Engineer: The target is a PepSY domain-containing protein from the Bacteroidota/Chlorobiota group.
Target sequence: MLDVKEATQVALSYFEDLYGEDAFSNVLLEEVEREEEDDTPYWLITIGFTETESEGPMGSLASNRRYKRFKVDAETGEVLSMKIRSVKNA
Starting nanobody: QVQLVETGGGLVQAGGSLRLSCAASGRSISLLDMAWFRQAPGTEREFVALIGLGDETDYADSVKGRFVISRDNDKNMAYLQMNSLKSEDTAIYYCGARPVYRVDDFRDPSNVDYWGQGTQVTVSS

This is the structural model for those sequences.
């Protein structure tokens, strides 16, 4: 079974494979939850990041962080889903 | 985007030891499963050893007790310590890697995403 550190490594590995190492900055583990559905345990791993492109003249604005939530099977390590989240969800 | 470079191969007498190194770049090896495979002339590339999440390891039966895989995340290096070498260990040794999110059988060379160029190990009797 995956512990929280292993599940986080899975999520980070999947994130970097999809987007490349240089696409974003300040890639951080933001939230972790352990859940269970139909007797199947999951990790929900939220990774926050900042776009590395020139988003402003002198640097990034505080509101340009984005978040992705990964659902990781705690027994197999399979990434079951990745969902995009925005700050200030209505 | 991951590059792997093997070093440490060479000529050694039977009963001797060698340590192979695999330098990874482009991604932290803490996000990779790492493995060694080998290929002798006229044969298919075969699994030797792997190290994955939680530093869990597995070995081919032919090398158990003689070879030890390890890694150093700070140096982004994987290693294969080869002891009690035999003439049948003569082969080109390849470092292989894949992202840790992969769940298929890593001992199958078709499931390896990144390969090094290989290093020759020759065991003389």
């Amino acid at each position: 079974m995956l512990d929280v550190k292993e599940a986080t490594q899975v999520a980070l590995s999947y994130f970097e494979d999809l987007y490349g190492e240089d696409a974003f900055s300040n890639v951080l583990l933001e939230e972790v939850e352990r859940e269970e559905e139909d007797d199947t345990p999951y990790w929900l791993i939220t990774i926050g990041f900042t776009e590395t492109e020139s988003e402003g003249p002198m640097g990034s604005l505080a509101s340009n962080r984005r978040y992705k939530r990964f659902k990781v099977d705690a027994e197999t390590g399979e990434v079951l889903s990745m969902k995009i989240r925005s700050v200030k969800n209505a | 985007q991951v590059q792997l470079v093997e070093t440490g191969g060479g000529l050694v007498q039977a009963g001797g030891s060698l340590r192979l190194s695999c330098a990874a770049s482009g991604r932290s090896i803490s996000l990779l499963d790492m493995a060694w495979f080998r290929q002798a002339p006229g044969t298919e590339r075969e699994f030797v050893a792997l190290i994955g999440l939680g530093d869990e390891t597995d070995y081919a039966d032919s090398v158990k007790g003689r070879f030890v895989i390890s890694r150093d995340n700070d140096k982004n290096m994987a290693y294969l310590q080869m002891n009690s070498l035999k003439s049948e260990d003569t082969a080109i040794y390849y470092c292989g890697a894949r992202p840790v999110y992969r769940v298929d059988d890593f001992r199958d060379p078709s499931n390896v995403d990144y390969w090094g160029q290989g290093t020759q190990v020759t065991v003389s009797s």
Structures and effects alike are computed here, and no binding measurement stands behind any of them. How does the Leu31Val mutant fare against the starting design?

Analyst: It fares far worse, by prediction. Counting sequentially along the chain, Leu31 sits in CDR1, where its side chain packs against the target's helix residues Gln9 and Ser13 and its backbone hydrogen-bonds to Ser13. With valine, the model finds no reliable placement. Valine is shorter, so it probably fills this contact less well.

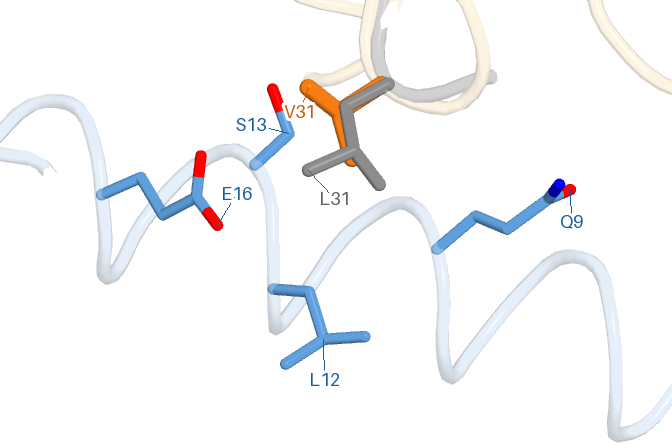
Leu31Val laid onto the earlier design's pose, with the old side chain in gray, the new one in orange and the target's Gln9, Leu12, Ser13 and Glu16 in blue. Dashes in these pictures mark polar contacts in a single prediction; the text follows the consensus of the predictions, so the two can differ.

Engineer: The start is still the current lead, then. What does Arg27Tyr, also in CDR1, do to binding?

Analyst: It is predicted to impair binding severely. Arg27 packs on the target's Asp17 and forms a salt bridge with it. Once tyrosine is there, no trustworthy pose emerges. Tyrosine carries no positive charge to pair with the acidic Asp17, which is the likely problem.

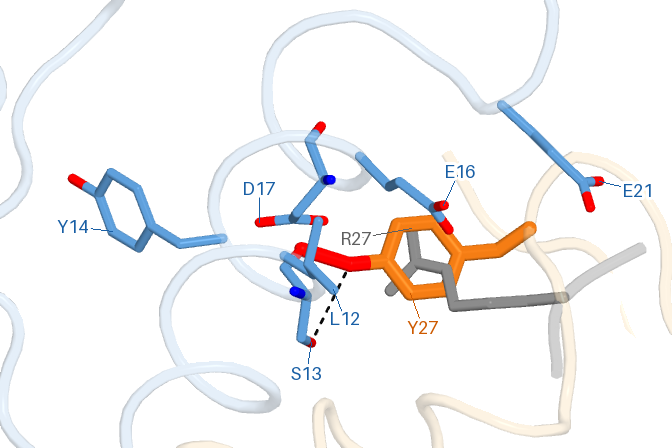
Arg27Tyr near the target's Leu12, Ser13, Tyr14, Glu16, Asp17 and Glu21.

Engineer: Moving to CDR3, is binding enhanced by Val100Ile?

Analyst: No, the computed binding is diminished. Val100 packs on the target's Val10. Isoleucine reaches Gln9 and Ser13 as well, its backbone hydrogen-bonds to Ser13, and the binder's Leu53 picks up the target's Leu2. That is more contact, not less, so the contacts don't explain the loss.

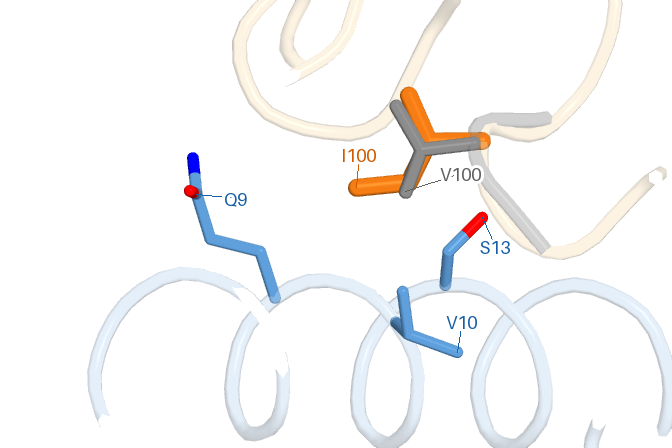
Val100Ile beside the target's Gln9, Val10 and Ser13.

Engineer: Where does Val103Arg, further along CDR3, rank against the current lead?

Analyst: Above it, by prediction, so arginine at 103 is carried forward. Val103 packs on the target's loop residues Gly77 and Glu78. Arg103 keeps both and adds a side-chain hydrogen bond to the backbone of Thr76. Nearby, Tyr101 now also packs on Val10, though Leu31 loses its backbone hydrogen bond to Ser13. The longer side chain probably covers this loop better than valine.

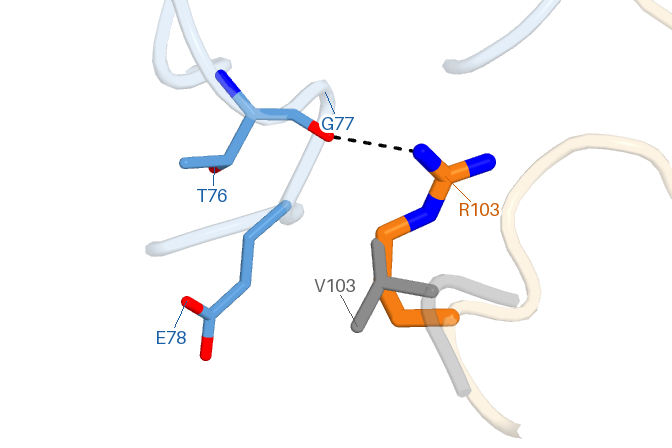
Val103Arg at the target's loop residues Thr76, Gly77 and Glu78.

Engineer: With Arg103 in the current lead, how does the double mutant Val100Trp + Tyr101Val fare?

Analyst: Much worse, the model predicts. Val100 packs on the target's Gln9 and Val10. Tyr101 packs on Val10, Ser13, Tyr14 and Asp17, and hydrogen-bonds to Asp17 through its side chain and to Ser13 through its backbone. The mutant has no dependable pose. Valine cannot replace tyrosine's ring or its side-chain hydrogen bond, and tryptophan may be too bulky, but the pair doesn't show which swap matters more.

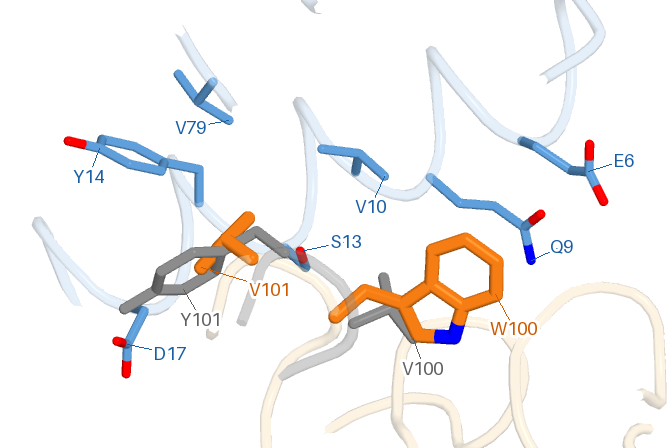
Val100Trp and Tyr101Val laid onto the earlier design's pose, with the target's Glu6, Gln9, Val10, Ser13, Tyr14, Asp17 and Val79.

Engineer: What does Gly26Leu + Leu53His, one swap in CDR1 and one in CDR2, do to binding?

Analyst: It sharply impairs binding, according to the prediction. Gly26 only grazes the target's Glu21, while Leu53 packs on Gln9. The model cannot place the double mutant with confidence. Histidine is more polar than leucine and may suit that packing poorly, yet the swaps were not separated.

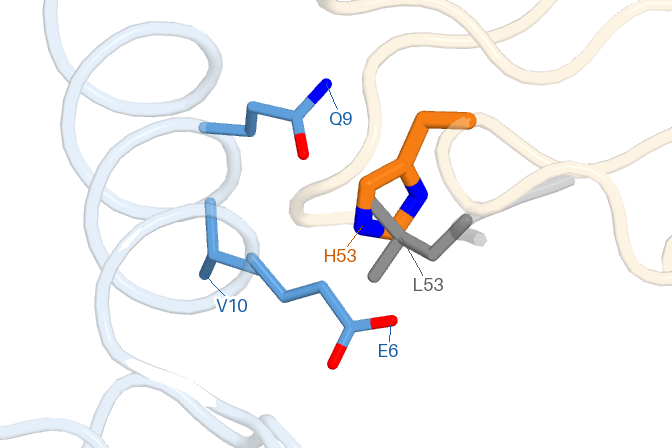
Leu53His laid onto the earlier design's pose, near the target's Glu6, Gln9 and Val10.

Engineer: Is binding enhanced by Tyr101Lys + Arg103Tyr?

Analyst: No, it is strongly diminished in the prediction. Tyr101 brings its broad helix packing and its hydrogen bonds to Ser13 and Asp17; Arg103 brings its contacts with Thr76, Gly77 and Glu78. None of these can be confirmed in the mutant, whose pose is unreliable. Lysine has a charge that could attract Asp17, but it lacks the aromatic ring, which may be the greater loss. Blame cannot be divided between the two positions.

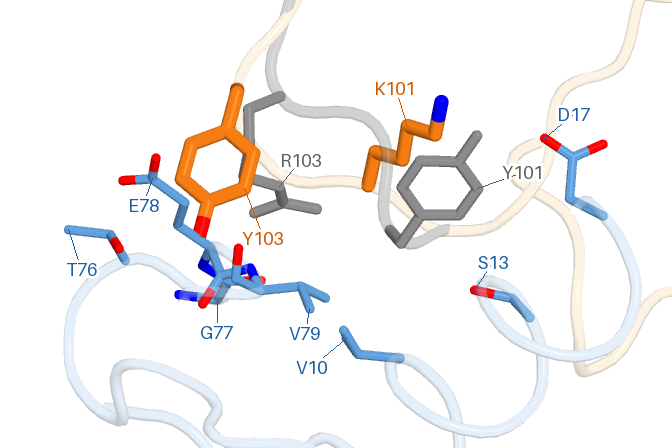
Tyr101Lys and Arg103Tyr laid onto the earlier design's pose, with the target's Val10, Ser13, Asp17, Thr76, Gly77, Glu78 and Val79.

Engineer: Where does Arg107Lys, late in CDR3, rank?

Analyst: Level with the current lead, as predicted, so the lead stays as it is. Arg107 has no steady contact with the target, and neither does Lys107. The swap also keeps the positive charge, so little changes.

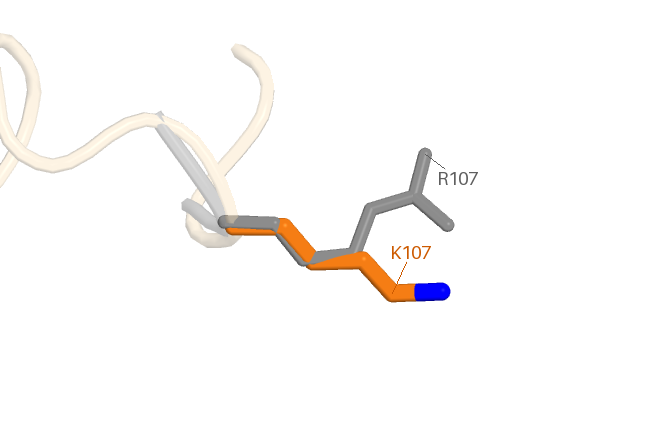
Arg107Lys, with no target residue close enough to be drawn.

Engineer: How does Glu56Arg + Val100Thr fare, pairing CDR2 with CDR3?

Analyst: It fares better in the prediction, and both swaps join Arg103 in the current lead. Glu56 has no steady contact, whereas Arg56 forms a salt bridge with the target's Glu6. Val100 gives up its packing on Gln9 and Val10, while Thr100 makes a backbone hydrogen bond to Ser13. Leu31 regains its own backbone hydrogen bond to Ser13, and Leu53 now reaches Leu2 and Val10. Replacing a negative charge with a positive one near Glu6 plausibly helps, but the gain belongs to the pair.

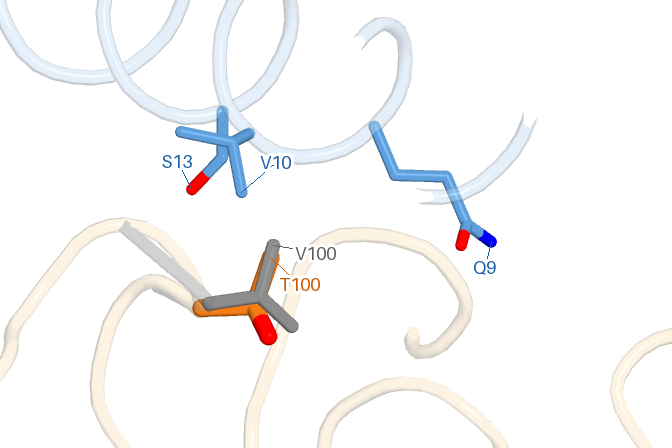
Val100Thr beside the target's Gln9, Val10 and Ser13.

Engineer: What does Ser30Arg + Leu53Gly do to this new lead?

Analyst: It is predicted to impair binding badly. Ser30 contributes a backbone hydrogen bond to the target's Gln9, and Leu53 packs on Leu2, Glu6, Gln9 and Val10. The mutant yields no pose worth trusting. Glycine has no side chain to fill leucine's place, a probable cause, though Ser30Arg could share the blame.

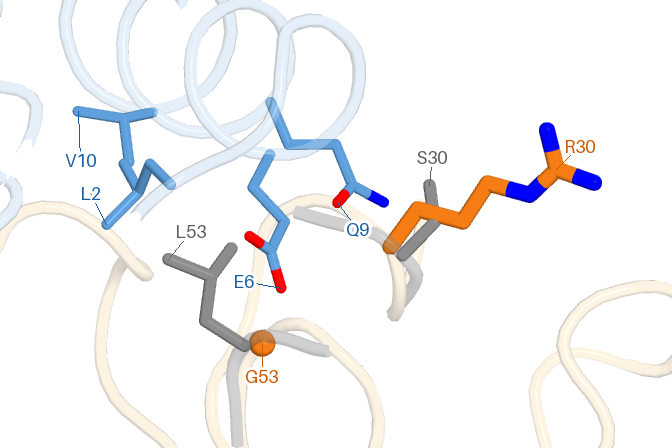
Ser30Arg and Leu53Gly laid onto the earlier design's pose, near the target's Leu2, Glu6, Gln9 and Val10.

Engineer: Is binding enhanced by Pro99Ile, at the front of CDR3?

Analyst: No, the model has it greatly diminished. Pro99 packs on the target's Asp17. Isoleucine keeps that contact and adds Ser13, but the backbone hydrogen bonds from Leu31 and Thr100 to Ser13 disappear, as does Leu53's packing on Leu2. Proline is more rigid than isoleucine, so losing it may disturb the loop.

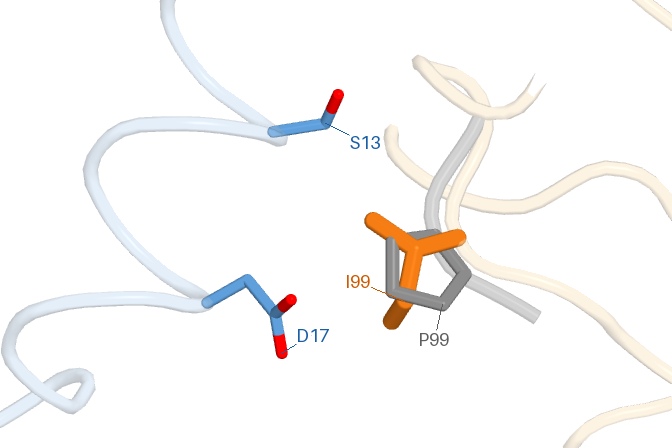
Pro99Ile near the target's Ser13 and Asp17.

Engineer: Where does Gly26Trp rank?

Analyst: Level with the current lead, by prediction, and it is not carried forward. Gly26 lies at the edge of the interface, just brushing the target's Glu21, and Trp26 does no more. Even a large aromatic side chain seems to find little to hold there.

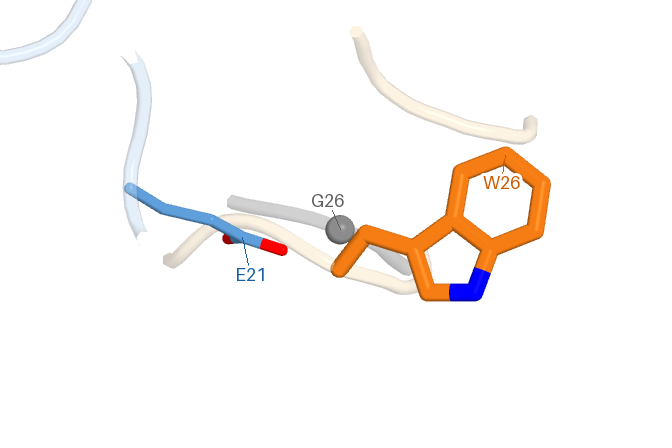
Gly26Trp near the target's Glu21.

Engineer: How does Arg27Lys fare?

Analyst: About equally, in the model's estimate, so arginine stays. In the current lead, Arg27 packs on the target's Glu16 and forms salt bridges with Glu16 and Asp17. Lys27 makes only marginal contact with both. It does keep the positive charge, which may be enough beside two acidic residues.

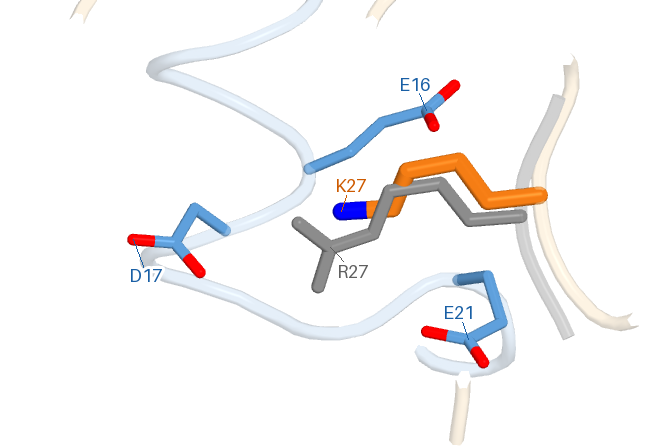
Arg27Lys near the target's Glu16, Asp17 and Glu21.

Engineer: What does Arg56Ala + Arg103Asn do to binding?

Analyst: The prediction is severe impairment. Arg56 has its salt bridge with the target's Glu6, and Arg103 has its hydrogen bond to the Thr76 backbone plus packing on Gly77 and Glu78. The double mutant cannot be placed reliably. Two positive charges facing acidic residues vanish together, which may explain the drop, but neither position can be singled out.

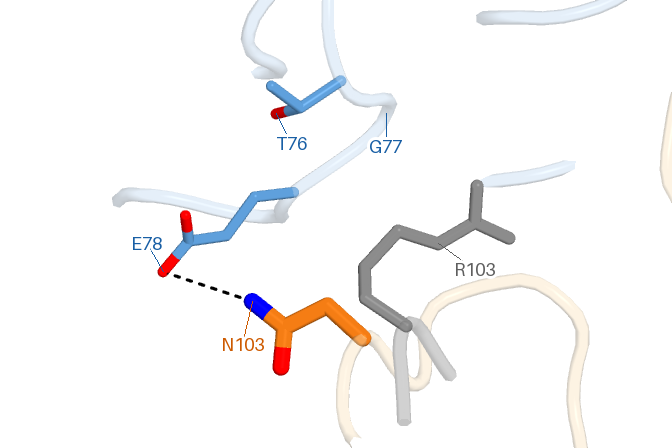
Arg103Asn at the target's Thr76, Gly77 and Glu78.

Engineer: Is binding enhanced by Leu31Ile + Arg103Ile?

Analyst: No, it comes out diminished in the prediction. Ile31 keeps Leu12, Ser13 and the backbone hydrogen bond to Ser13, but trades Gln9 for Glu16. Ile103 holds only Glu78, losing Gly77 and the hydrogen bond to Thr76. Thr100 gains packing on Gln9. The thinner contact at 103 may contribute, though the swaps were tested only together.

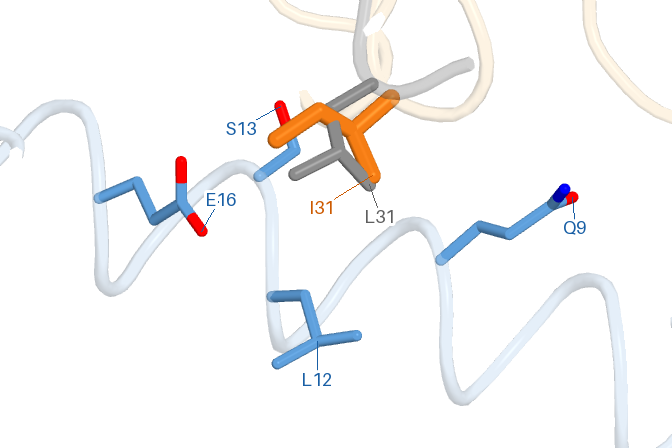
Leu31Ile near the target's Gln9, Leu12, Ser13 and Glu16.

Engineer: Where does Leu53Ile + Arg103Phe rank?

Analyst: Far below the current lead, by prediction. Ile53 retains only Glu6 of leucine's four partners, dropping Leu2, Gln9 and Val10. Phe103 keeps only Glu78, and Tyr101 loses its backbone hydrogen bond to Ser13. Isoleucine matches leucine in size but not in shape, which may be why it packs less widely. The shares of the two swaps remain unknown.

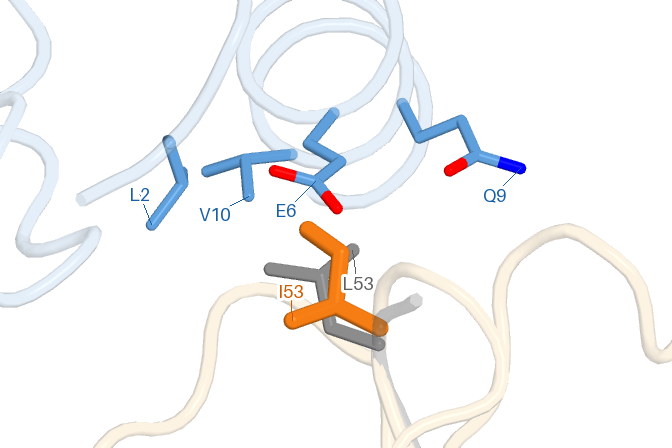
Leu53Ile near the target's Leu2, Glu6, Gln9 and Val10.

Engineer: How does Arg56Asn + Tyr101Arg fare?

Analyst: Far worse, on the model's reckoning. The swaps put at risk the Arg56 salt bridge with Glu6 and Tyr101's packing and hydrogen bonds along the helix, and no convincing pose replaces them. Arg101 lacks an aromatic ring and Asn56 lacks a charge; either could matter.

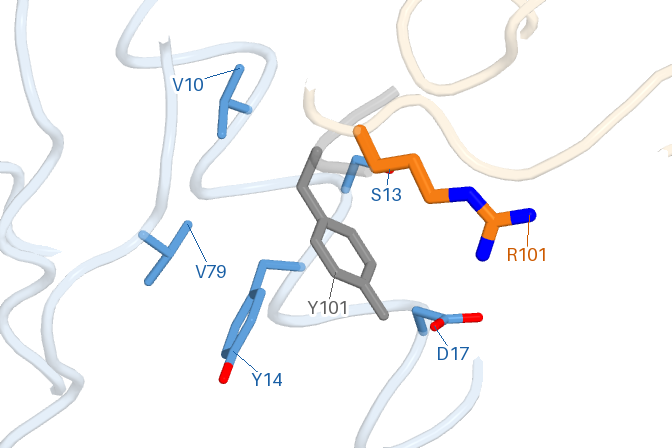
Tyr101Arg near the target's Val10, Ser13, Tyr14, Asp17 and Val79.

Engineer: What does Arg103Leu do on its own?

Analyst: It leaves predicted binding essentially unchanged, and Arg103 stays. Leu103 loses the hydrogen bond to Thr76 but still packs on Gly77 and Glu78. Packing by a fairly long side chain may therefore count for more here than that hydrogen bond.

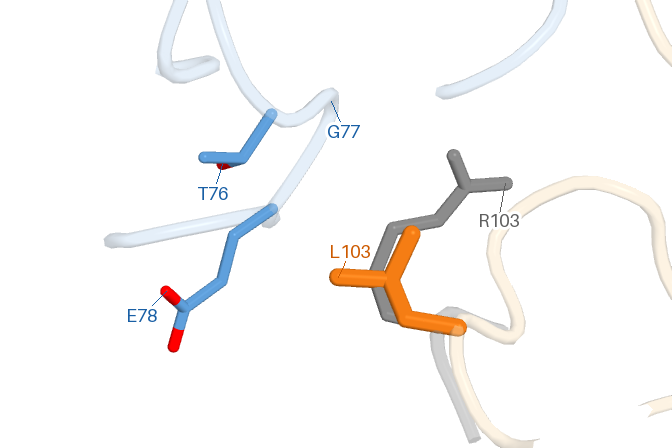
Arg103Leu at the target's Thr76, Gly77 and Glu78.

Engineer: Is binding enhanced by Gly26Val + Arg56Lys?

Analyst: No, it is essentially unaltered in the prediction, and neither swap is kept. Val26 still only skims Glu21, and Lys56 has no steady contact where Arg56 has its salt bridge. Arg27 shifts, exchanging its salt bridge with Asp17 for one with Asp22 and adding a backbone hydrogen bond to Glu21, while Ser30 loses its backbone hydrogen bond to Gln9. These gains and losses may roughly cancel.

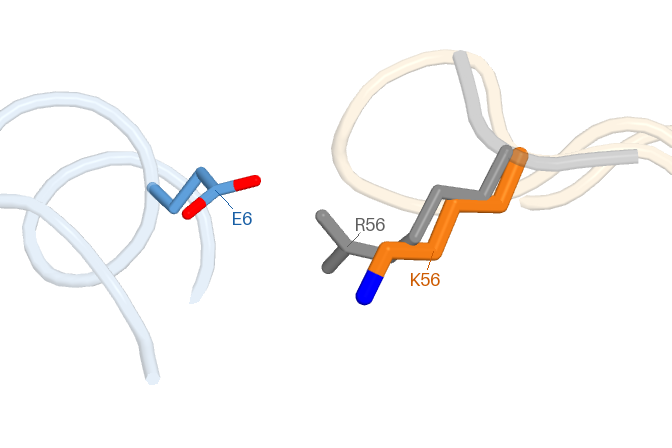
Arg56Lys near the target's Glu6.

Engineer: Which design stands as the overall best?

Analyst: The one carrying Val103Arg, Glu56Arg and Val100Thr, predicted to bind far better than the start, with a confidently modelled interface.
Final design: QVQLVETGGGLVQAGGSLRLSCAASGRSISLLDMAWFRQAPGTEREFVALIGLGDRTDYADSVKGRFVISRDNDKNMAYLQMNSLKSEDTAIYYCGARPTYRRDDFRDPSNVDYWGQGTQVTVSS

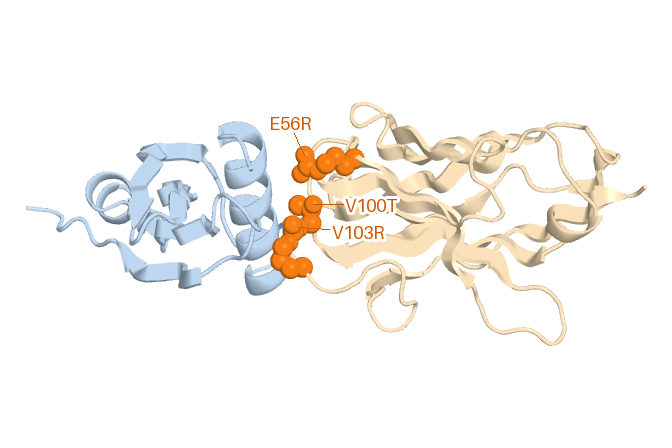
The whole final complex, with the target in pale blue, the binder in pale orange and the side chains that differ from the start as orange spheres.

Engineer: What does this target want from a binder?

Analyst: The predictions favor a greasy and aromatic core against the helices, ringed by positive charge. Leucine is favored at 31, where valine alone costs dearly and isoleucine appears only in a losing pair. Leucine also looks best at 53, though histidine, glycine and isoleucine were all tried alongside other swaps. Tyrosine at 101 joins packing to hydrogen bonding; valine, lysine and arginine all lose there, again only in pairs. Proline at 99 is worth keeping.

Position 27 favors a positive charge near Glu16 and Asp17: lysine serves about as well as arginine, and tyrosine does not. At 56, arginine can pair with Glu6, and lysine holds level even without that contact, whereas alanine and asparagine occur only in losing pairs. At 103, arginine improves on valine and leucine matches arginine, so reach over the Gly77 and Glu78 loop seems to matter more than charge. Position 100 appears to favor a modest side chain: threonine came with an improvement, isoleucine did worse, and tryptophan fell in a poor pair.

Positions 26 and 107 offer little to gain, since the swaps tested alone there change almost nothing. What the predictions advise against is trimming or reshaping the leucines, removing Tyr101's ring, or stripping the positive charge from 27.